A tyrosine on one of the helices of a lysozyme from Orbaceae is the landmark of this binding site, which mixes hydrophobic side chains with glutamines and charged groups. The lysozyme is the target, and the binder is a 94-residue miniprotein. Every structure and every verdict on binding here is computed rather than measured.

Target sequence: MIISNKGLNLIKKFESLRLKAYQSLSGNWEIGYRHTKNVTPNDMISELQADCFLIQDLYQIEQSINDSVCVDINQNQFDALCSLIMDIGIMVFNKSALLIKLNKADYLGASKEFKKFNKSENLVLAKLIRRRKMETELFCSDL

Starting binder: MKSLKEKLKEEGLVQERISDTLYVIYKLKSEGKIAAAVYQLNKKGKPVGPFFMEVPADISKEEARKLAEEEIRKQPPKTSEENEEFIKKISKNQ

Structure prediction before any mutation:
Amino acid sequence: MIISNKGLNLIKKFESLRLKAYQSLSGNWEIGYRHTKNVTPNDMISELQADCFLIQDLYQIEQSINDSVCVDINQNQFDALCSLIMDIGIMVFNKSALLIKLNKADYLGASKEFKKFNKSENLVLAKLIRRRKMETELFCSDL
Amino acid sequence: MKSLKEKLKEEGLVQERISDTLYVIYKLKSEGKIAAAVYQLNKKGKPVGPFFMEVPADISKEEARKLAEEEIRKQPPKTSEENEEFIKKISKNQ
């Protein structure tokens, strides 16, 4: 399965678009939607290039879902997982109670795990709460 | 049925399966060309890729399949590094 336009739009709602290279708080050079590979100071890209980098960067996340999720999921659930994993990382997802519950076909239990990822540097962030809520709504939307 | 160009104007991005082994994400460029991300389905039905190509904005599904198959024959599956070089070379301000 590959991310749909709904998933891309959800990611873009919470990931700021930067057409000029910038340093993150961790000191990494980033561009577009947090693309890091081969980014140098003063790099500039178009919106099309940012979308292409995002699509390429999502490949690894998509493969992680396709390889680790052992139950049937629909496109909305896949898209919600892509958005979550882009934020928390593949390693955190692979060890999560969300994945464990999902692989038991406990879709409702898995849906309640999204809200638990609301911290950065041990601080609860309002933006993360809102993002997790929208991801949960997407995950549960196909009834 | 809406054309690819019409769907792209409305949705900004269109996804479709163009053959048994090929899946494509289309994005409209500002100059009326389309950037296409192409995935190959392996023997297990899993997507492998993407690789990127530019296609005419009025491309048909059959033409897209033929161009994607031709590109695959010319080159082995691209590395992420080769994809980044391609993406950096596609129009920066067109």

At the start, the binder's strands lie against target Ile2, Leu48, Cys52, Ile55 and that tyrosine, Tyr59, while its third helix meets target His35, Lys37, Gln49 and Phe53. Each step makes several swaps in the reference, the best binder so far, and is judged against it. Residues belong to the binder unless assigned to the target.

## Step 1

What does Tyr23Ile + Ala35Phe + Glu81Tyr do to the strength of the complex?

Prediction: Nothing notable, so the starting design remains the reference. Ile23 keeps the contact with target Ile2, and Phe35, on the third strand, reaches target Cys52 as well as Leu48. Tyr81 gives up a salt bridge to target Lys37 and a hydrogen bond to target Asn38. Gains and losses may cancel.

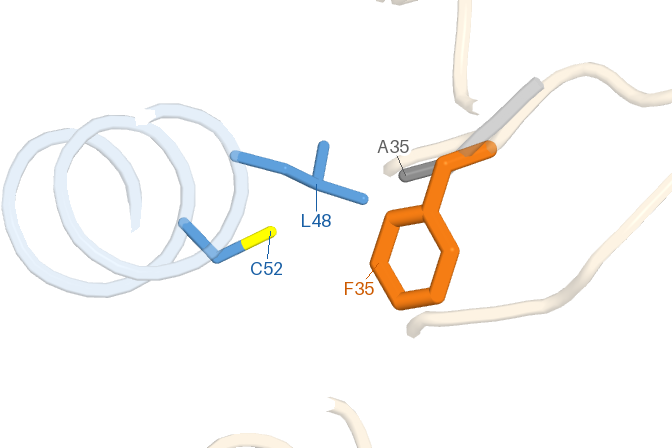
Ala35Phe beside target Leu48 and Cys52, with the old side chain gray, the new one orange and target residues blue. In every panel, a dashed line is a polar contact in that particular model; the description keeps to bonds found in a majority of the models.

## Step 2

For Ala35Val + Lys92Leu, in which direction, if any, does binding change?

Prediction: Sharply upward, and this variant becomes the reference. Val35 rests on target Leu48, as alanine did, while Leu92 in the terminal loop settles against target Ser46 where lysine only grazed the target. Extra hydrophobic surface plausibly helps, though neither swap can be credited alone.

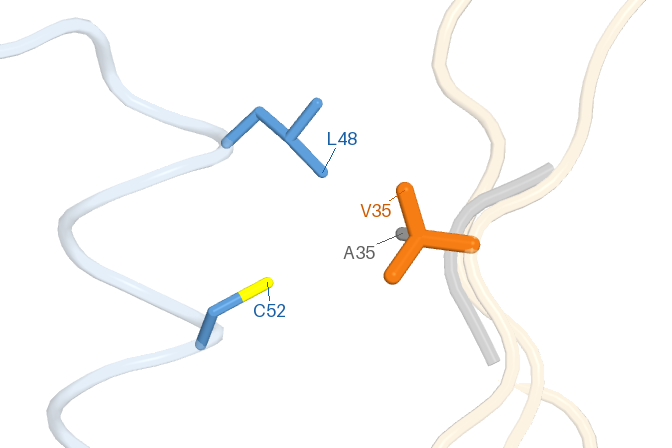
Ala35Val beside target Leu48 and Cys52.

## Step 3

Can Thr21Glu + Asn83Ser be regarded as beneficial for engaging the target?

Prediction: No, it is expected to be highly detrimental and is dropped. Loop position 21 has no lasting target contact either way. In the third helix, Asn83 hydrogen-bonds to target Gln56, which the shorter serine hardly reaches; that loss may contribute.

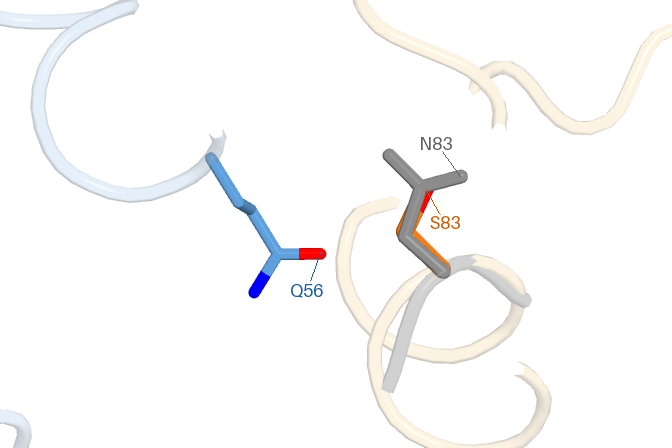
Asn83Ser near target Gln56.

## Step 4

How does Tyr39Phe + Glu84Gln affect affinity for the target?

Prediction: Computed affinity decreases, and the reference stands. On the third strand, Phe39 keeps target Ile2 and adds target Ile55 and Tyr59. Gln84 retains the hydrogen bond to target His35 but loses one to target Gln56. Removing a negative charge beside target Lys37, or the tyrosine hydroxyl, may outweigh the added packing.

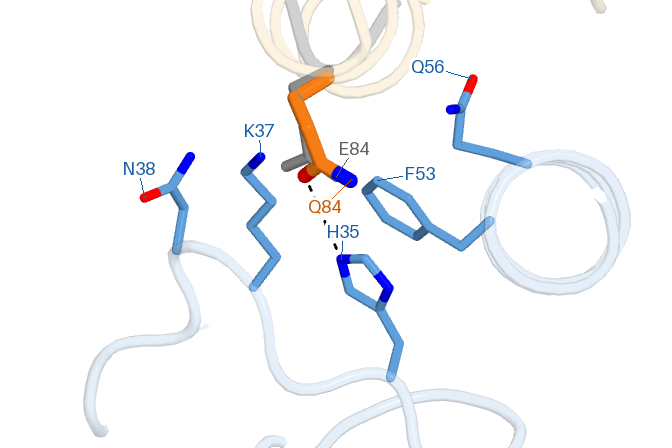
Glu84Gln among target His35, Lys37, Asn38, Phe53 and Gln56.

## Step 5

Would you expect Gln15Leu + Pro50Leu + Ser60Thr to loosen the binder's hold?

Prediction: No, the modelled hold tightens, and all three swaps enter the reference. Leu50, on the fourth strand, adds target Ile55 to proline's contacts with target Gln56 and Tyr59; Ala37 and Tyr39 now reach that isoleucine too. Leu15 forfeits a hydrogen bond to the backbone of target Ile3, Asn83 and Glu84 lose theirs to target Gln56, and Thr60 stays off the interface. Fuller hydrophobic packing seems to repay those losses.

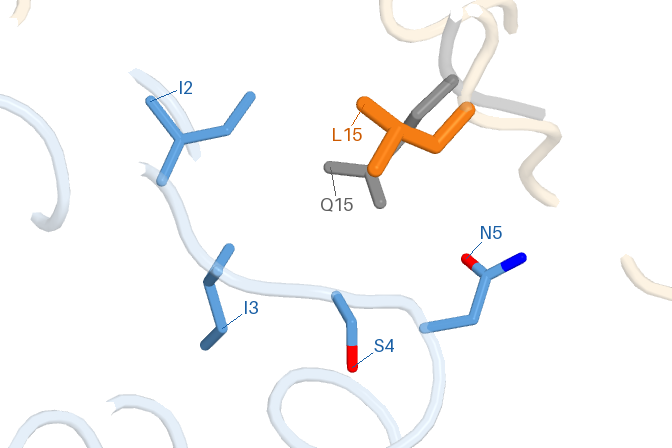
Gln15Leu beside target Ile2, Ile3, Ser4 and Asn5.

## Step 6

Should Lys27Phe + Phe52Arg + Glu84Val go into affinity maturation?

Prediction: No; it severely undermines predicted binding, and the binder sits differently. Phe27 loses the salt bridge to target Asp51, Arg52 leaves target Cys52 and Ile55, and Val84 drops the hydrogen bonds to target His35 and Asn38. Each looks like a mismatch: nonpolar groups replace polar partners, and a charge replaces hydrophobic packing.

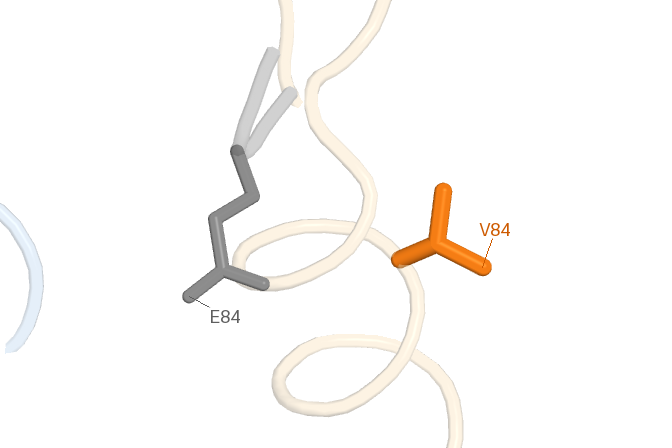
Glu84Val, with the reference laid onto the variant's pose and no target residue near enough to draw.

## Step 7

What does Val48Ser + Ile90Phe do to the strength of the complex?

Prediction: It greatly weakens the modelled complex and is set aside. Ser48 loses valine's backbone hydrogen bond to target Tyr59, perhaps because serine supports a strand less well. Phe90 makes a backbone hydrogen bond to target Gln49, but lacks isoleucine's packing against that residue and target Leu48.

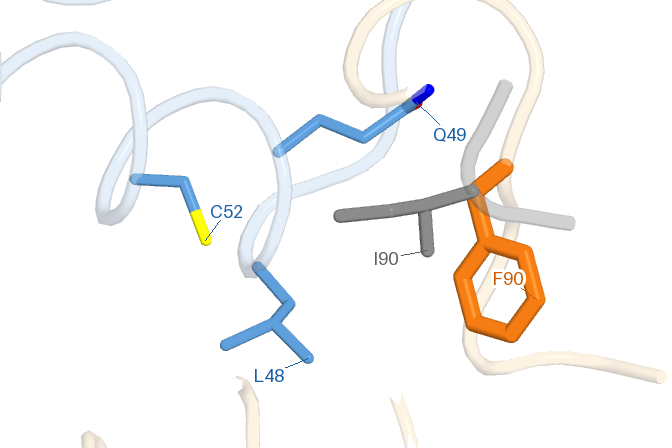
Ile90Phe beside target Leu48, Gln49 and Cys52.

## Step 8

For Glu11Lys + Leu92Tyr, which way, if any, does binding move?

Prediction: Downward, so neither swap is kept. Glu11, in the first helix, only brushes target Asn5, and lysine finds no regular partner. Tyr92 gains target Leu48, whereas Leu92 has no stable contact in this reference. Glu84 meanwhile loses target Asn38, which may matter; the swapped residues' own contacts do not explain the decline.

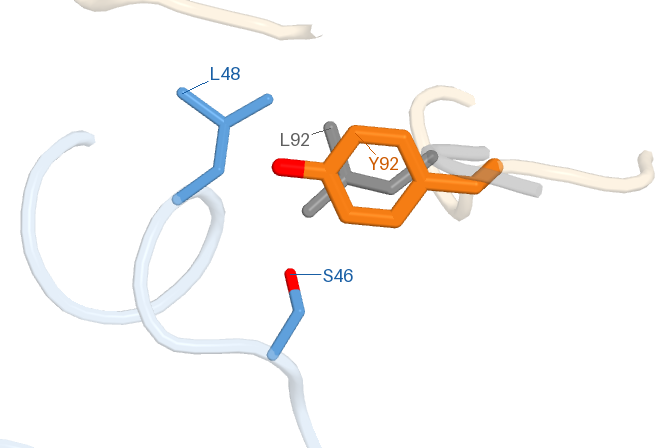
Leu92Tyr near target Ser46 and Leu48.

## Step 9

Is Lys46Glu + Lys88Gln beneficial for engaging the target?

Prediction: No, it is computed to be very harmful and is discarded. Lys46, in a loop, forms a salt bridge with target Asp67. Glutamate still touches target Asn66 but breaks that pairing and probably introduces repulsion. Gln88 preserves the backbone hydrogen bond to target Gln49, making the charge reversal the likelier, though unproven, cause.

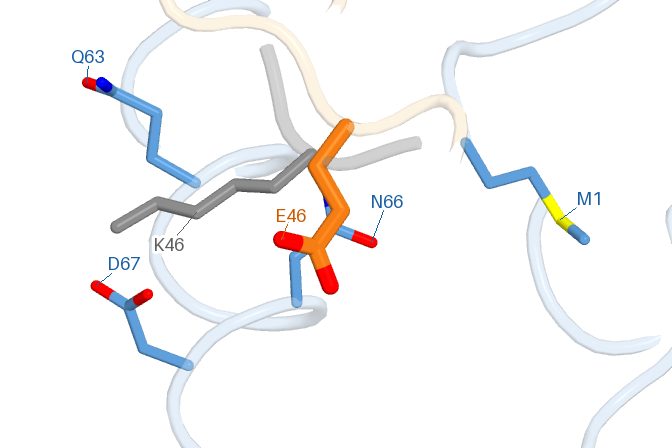
Lys46Glu with target Met1, Gln63, Asn66 and Asp67.

## Step 10

What effect does Val14Tyr + Lys46Thr + Pro47Phe have on affinity?

Prediction: Expected affinity falls steeply, leaving the reference unchanged. Tyr14 gains target Asn5, but Thr46 loses the bridge to target Asp67. Pro47 nestles against target Ile2, Tyr59 and Glu62, with a backbone hydrogen bond to target Gln63; Phe47 meets only target Gln56. The loop appears to lose its fit.

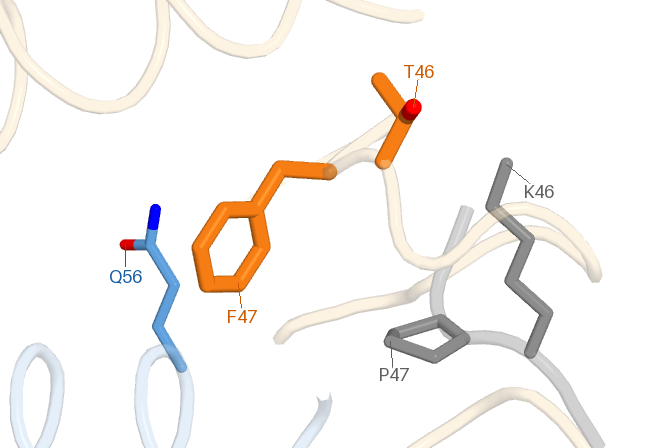
Pro47Phe and Lys46Thr with target Gln56, the reference laid onto the variant's pose.

## Step 11

Would you expect Gly49Val + Asn83Leu + Lys88Val to loosen the binder's hold?

Prediction: Yes, the computed hold loosens drastically, and the swaps are dropped. The variant cannot be placed reliably, so its contacts are unknown. In the reference, the backbones of Gly49 and Lys88 hydrogen-bond to target Tyr59 and Gln49 respectively, while Asn83 skims target Gln56. A side chain at position 49 might obstruct that close approach.

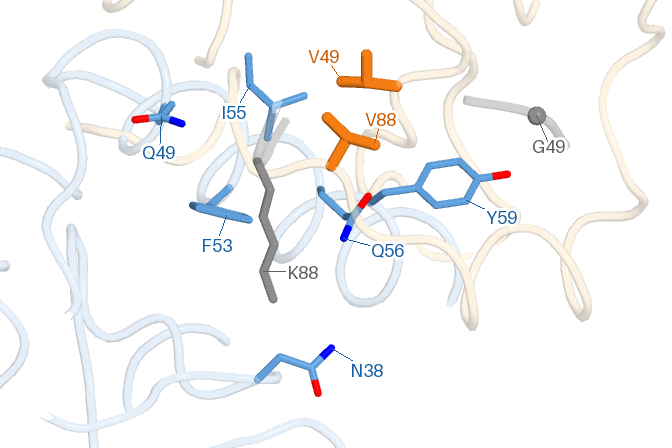
Lys88Val and Gly49Val laid onto the reference pose, with target Asn38, Gln49, Phe53, Ile55, Gln56 and Tyr59.

## Step 12

Does Glu81Tyr + Asn83Gln belong in an affinity-maturation round?

Prediction: No; modelled binding suffers badly. Tyr81 loses the salt bridge to target Lys37, and Ser80 loses its hydrogen bond to the same lysine. Position 83 has only a glancing contact with target Gln56 before and after. Since Glu81Tyr also appears in the neutral step 1, the missing bridge may not be the whole explanation.

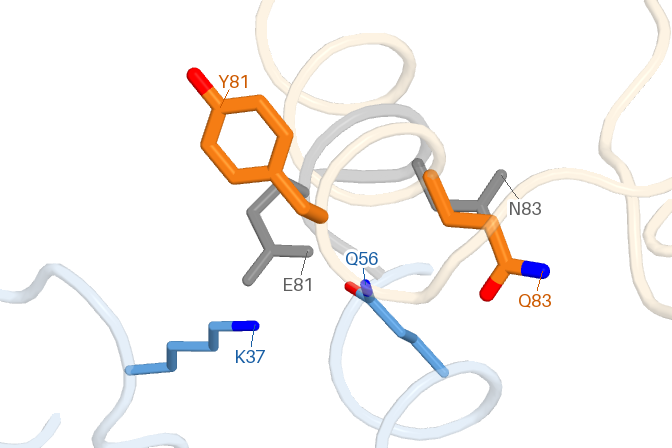
Glu81Tyr and Asn83Gln near target Lys37 and Gln56.

## Step 13

What does Leu13Tyr + Ile25Ala + Tyr39Leu do to the strength of the complex?

Prediction: The complex is expected to be far weaker, and the reference stays. No dependable arrangement emerges for the variant. In the reference, Leu13 touches target Asp51, Ile25 covers target Ile55, and Tyr39 spans target Ile2, Ile55 and Tyr59 while hydrogen-bonding to target Glu62. Shrinking both strand residues could hollow out the hydrophobic center.

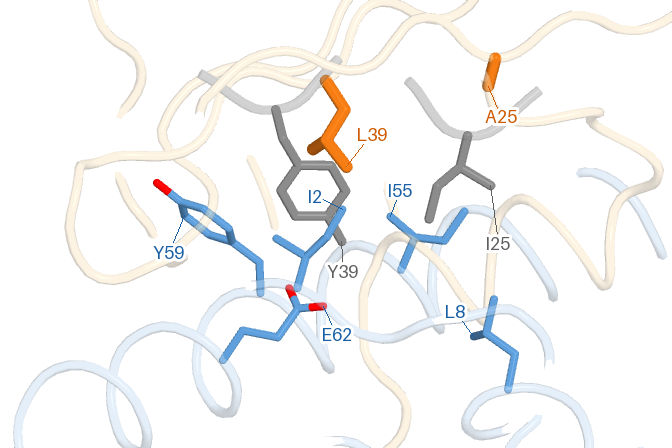
Tyr39Leu and Ile25Ala laid onto the reference pose, with target Ile2, Leu8, Ile55, Tyr59 and Glu62.

## Step 14

For Ile25Tyr + Pro47Trp, what is the direction of any change in binding?

Prediction: Steeply downward, so the pair is not retained. The variant's placement is too uncertain to read contacts from. Ile25 ordinarily fits against target Ile55, and Pro47 against target Ile2, Tyr59 and Glu62; large rings may overfill these spaces or distort the binder.

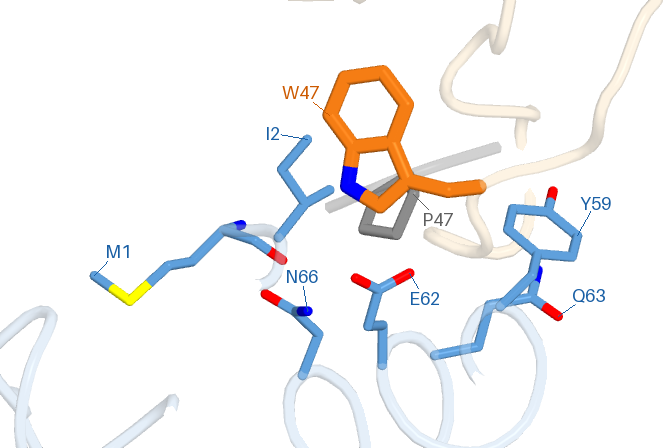
Pro47Trp laid onto the reference pose, with target Met1, Ile2, Tyr59, Glu62, Gln63 and Asn66.

## Step 15

Can Val14Thr + Gly45Asn be considered beneficial for engaging the target?

Prediction: No, it is detrimental to computed binding and is left out. Thr14 grazes target Asn5 just as valine does, Asn45 keeps the loop's backbone hydrogen bond with target Met1, and Phe52 gains target Gln56. These contacts do not account for the result.

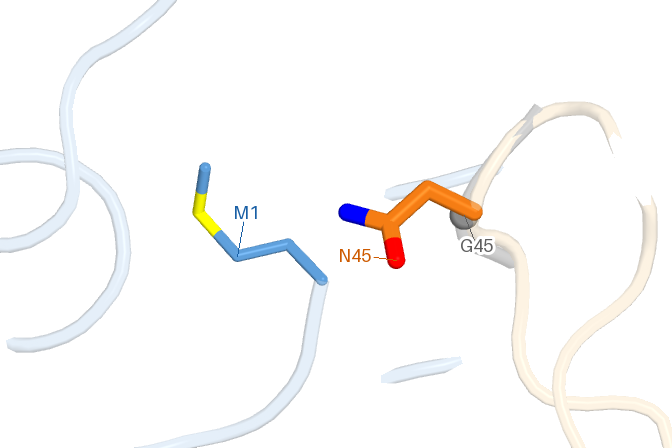
Gly45Asn beside target Met1.

## Step 16

How does Lys27Arg + Lys46Arg + Ser80Thr affect affinity?

Prediction: Modelled affinity decreases, and the reference holds. Arg27 bridges to target Glu47 as well as Asp51, but Arg46 exchanges the salt bridge with target Asp67 for a hydrogen bond to the backbone of target Asn66. Thr80 shifts its hydrogen bonding from target Lys37 to target Gln56 and Gln60. Preserving charge need not preserve a pairing, and the original partners may be worth more.

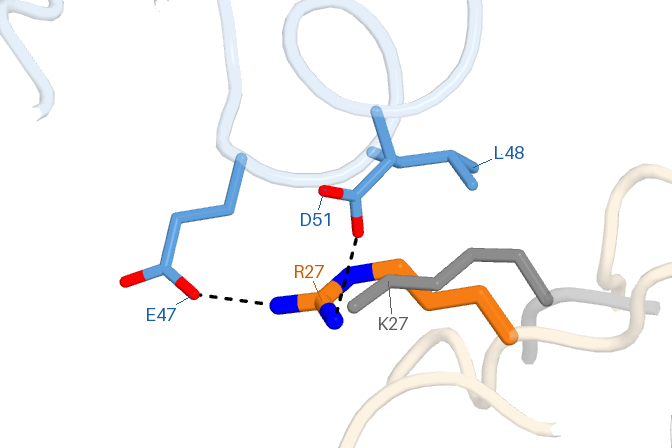
Lys27Arg with target Glu47, Leu48 and Asp51.

## Step 17

Would you expect Ile25Val + Gly49Asn + Glu84Ser to loosen the binder's hold?

Prediction: Yes, the expected hold is much looser, and nothing carries forward. Val25 still meets target Ile55, but Asn49 loses the backbone hydrogen bond to target Tyr59. Ser84 trades target His35, Lys37, Asn38 and Phe53 for a hydrogen bond to target Gln56, and Lys46 loses its bridge to target Asp67. The damage is probably shared.

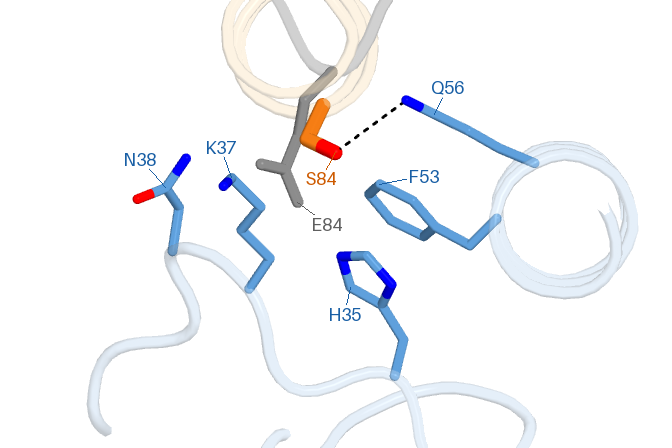
Glu84Ser with target His35, Lys37, Asn38, Phe53 and Gln56.

## Step 18

Should Leu13Ile + Lys27Thr + Ser80Phe go into affinity maturation?

Prediction: No; it seems to undermine predicted binding. Ile13 adds target Leu8, while Thr27 replaces the salt bridge to target Asp51 with a hydrogen bond. Phe80 lies against target Lys37, Gln56 and Gln60 without serine's hydrogen bond, and Glu81 loses its bridge to that lysine. The new packing apparently cannot replace the charge pairs.

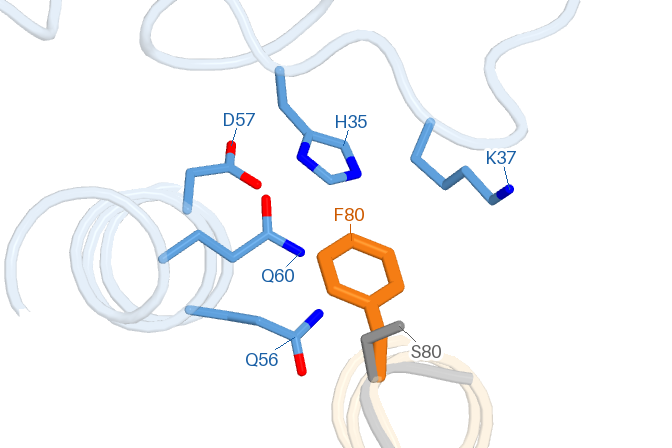
Ser80Phe among target His35, Lys37, Gln56, Asp57 and Gln60.

## What the target wants

The best design overall is the reference from step 5, which carries Gln15Leu + Ala35Val + Pro50Leu + Ser60Thr + Lys92Leu. It is predicted to bind far better than the start, with a confidently modelled interface.

Final binder: MKSLKEKLKEEGLVLERISDTLYVIYKLKSEGKIVAAVYQLNKKGKPVGLFFMEVPADITKEEARKLAEEEIRKQPPKTSEENEEFIKKISLNQ

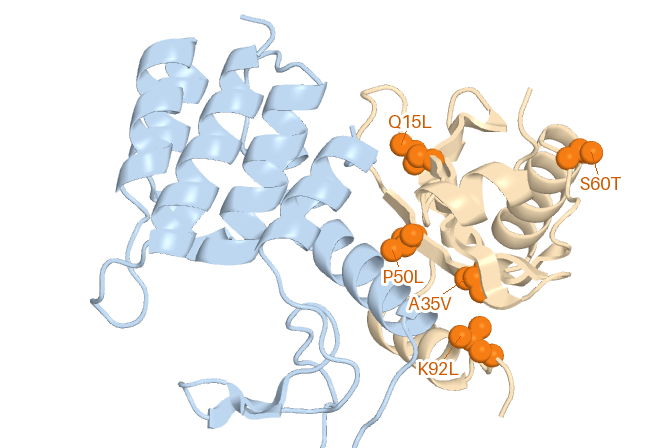
The whole final complex, with the target pale blue, the binder pale orange and side chains that differ from the start as orange spheres.

The predictions favor a closely fitted hydrophobic center, although swaps always come in groups and each position's role is therefore inferred. Ile25, Ala37, Tyr39, Leu50 and Phe52 surround target Ile55; Val35 and Ile90 cover target Leu48; and Ile87 lies on target Cys52 and Phe53. Both improvements include a modest aliphatic side chain on a strand facing this surface, valine at 35 or leucine at 50.

Around target Tyr59, they favor tyrosine at 39, proline at 47, valine at 48 and glycine at 49, the last two binding through their backbones. At the rim, they favor complementary polar groups: lysines at 27 and 46 for target Asp51 and Asp67, Ser80 and Glu81 for target Lys37, and Glu84 for target His35 and Asn38. Asparagine is also the safer choice at 83, though its final contacts do not show why.

The predictions argue against reversing or removing the rim charges, putting a charge in the hydrophobic center, shrinking its side chains, placing bulky rings at 25, 47 or 90, and replacing Gly49. Even variants with conservative swaps or added contacts can have lower predicted affinity, particularly when an existing polar pairing is lost.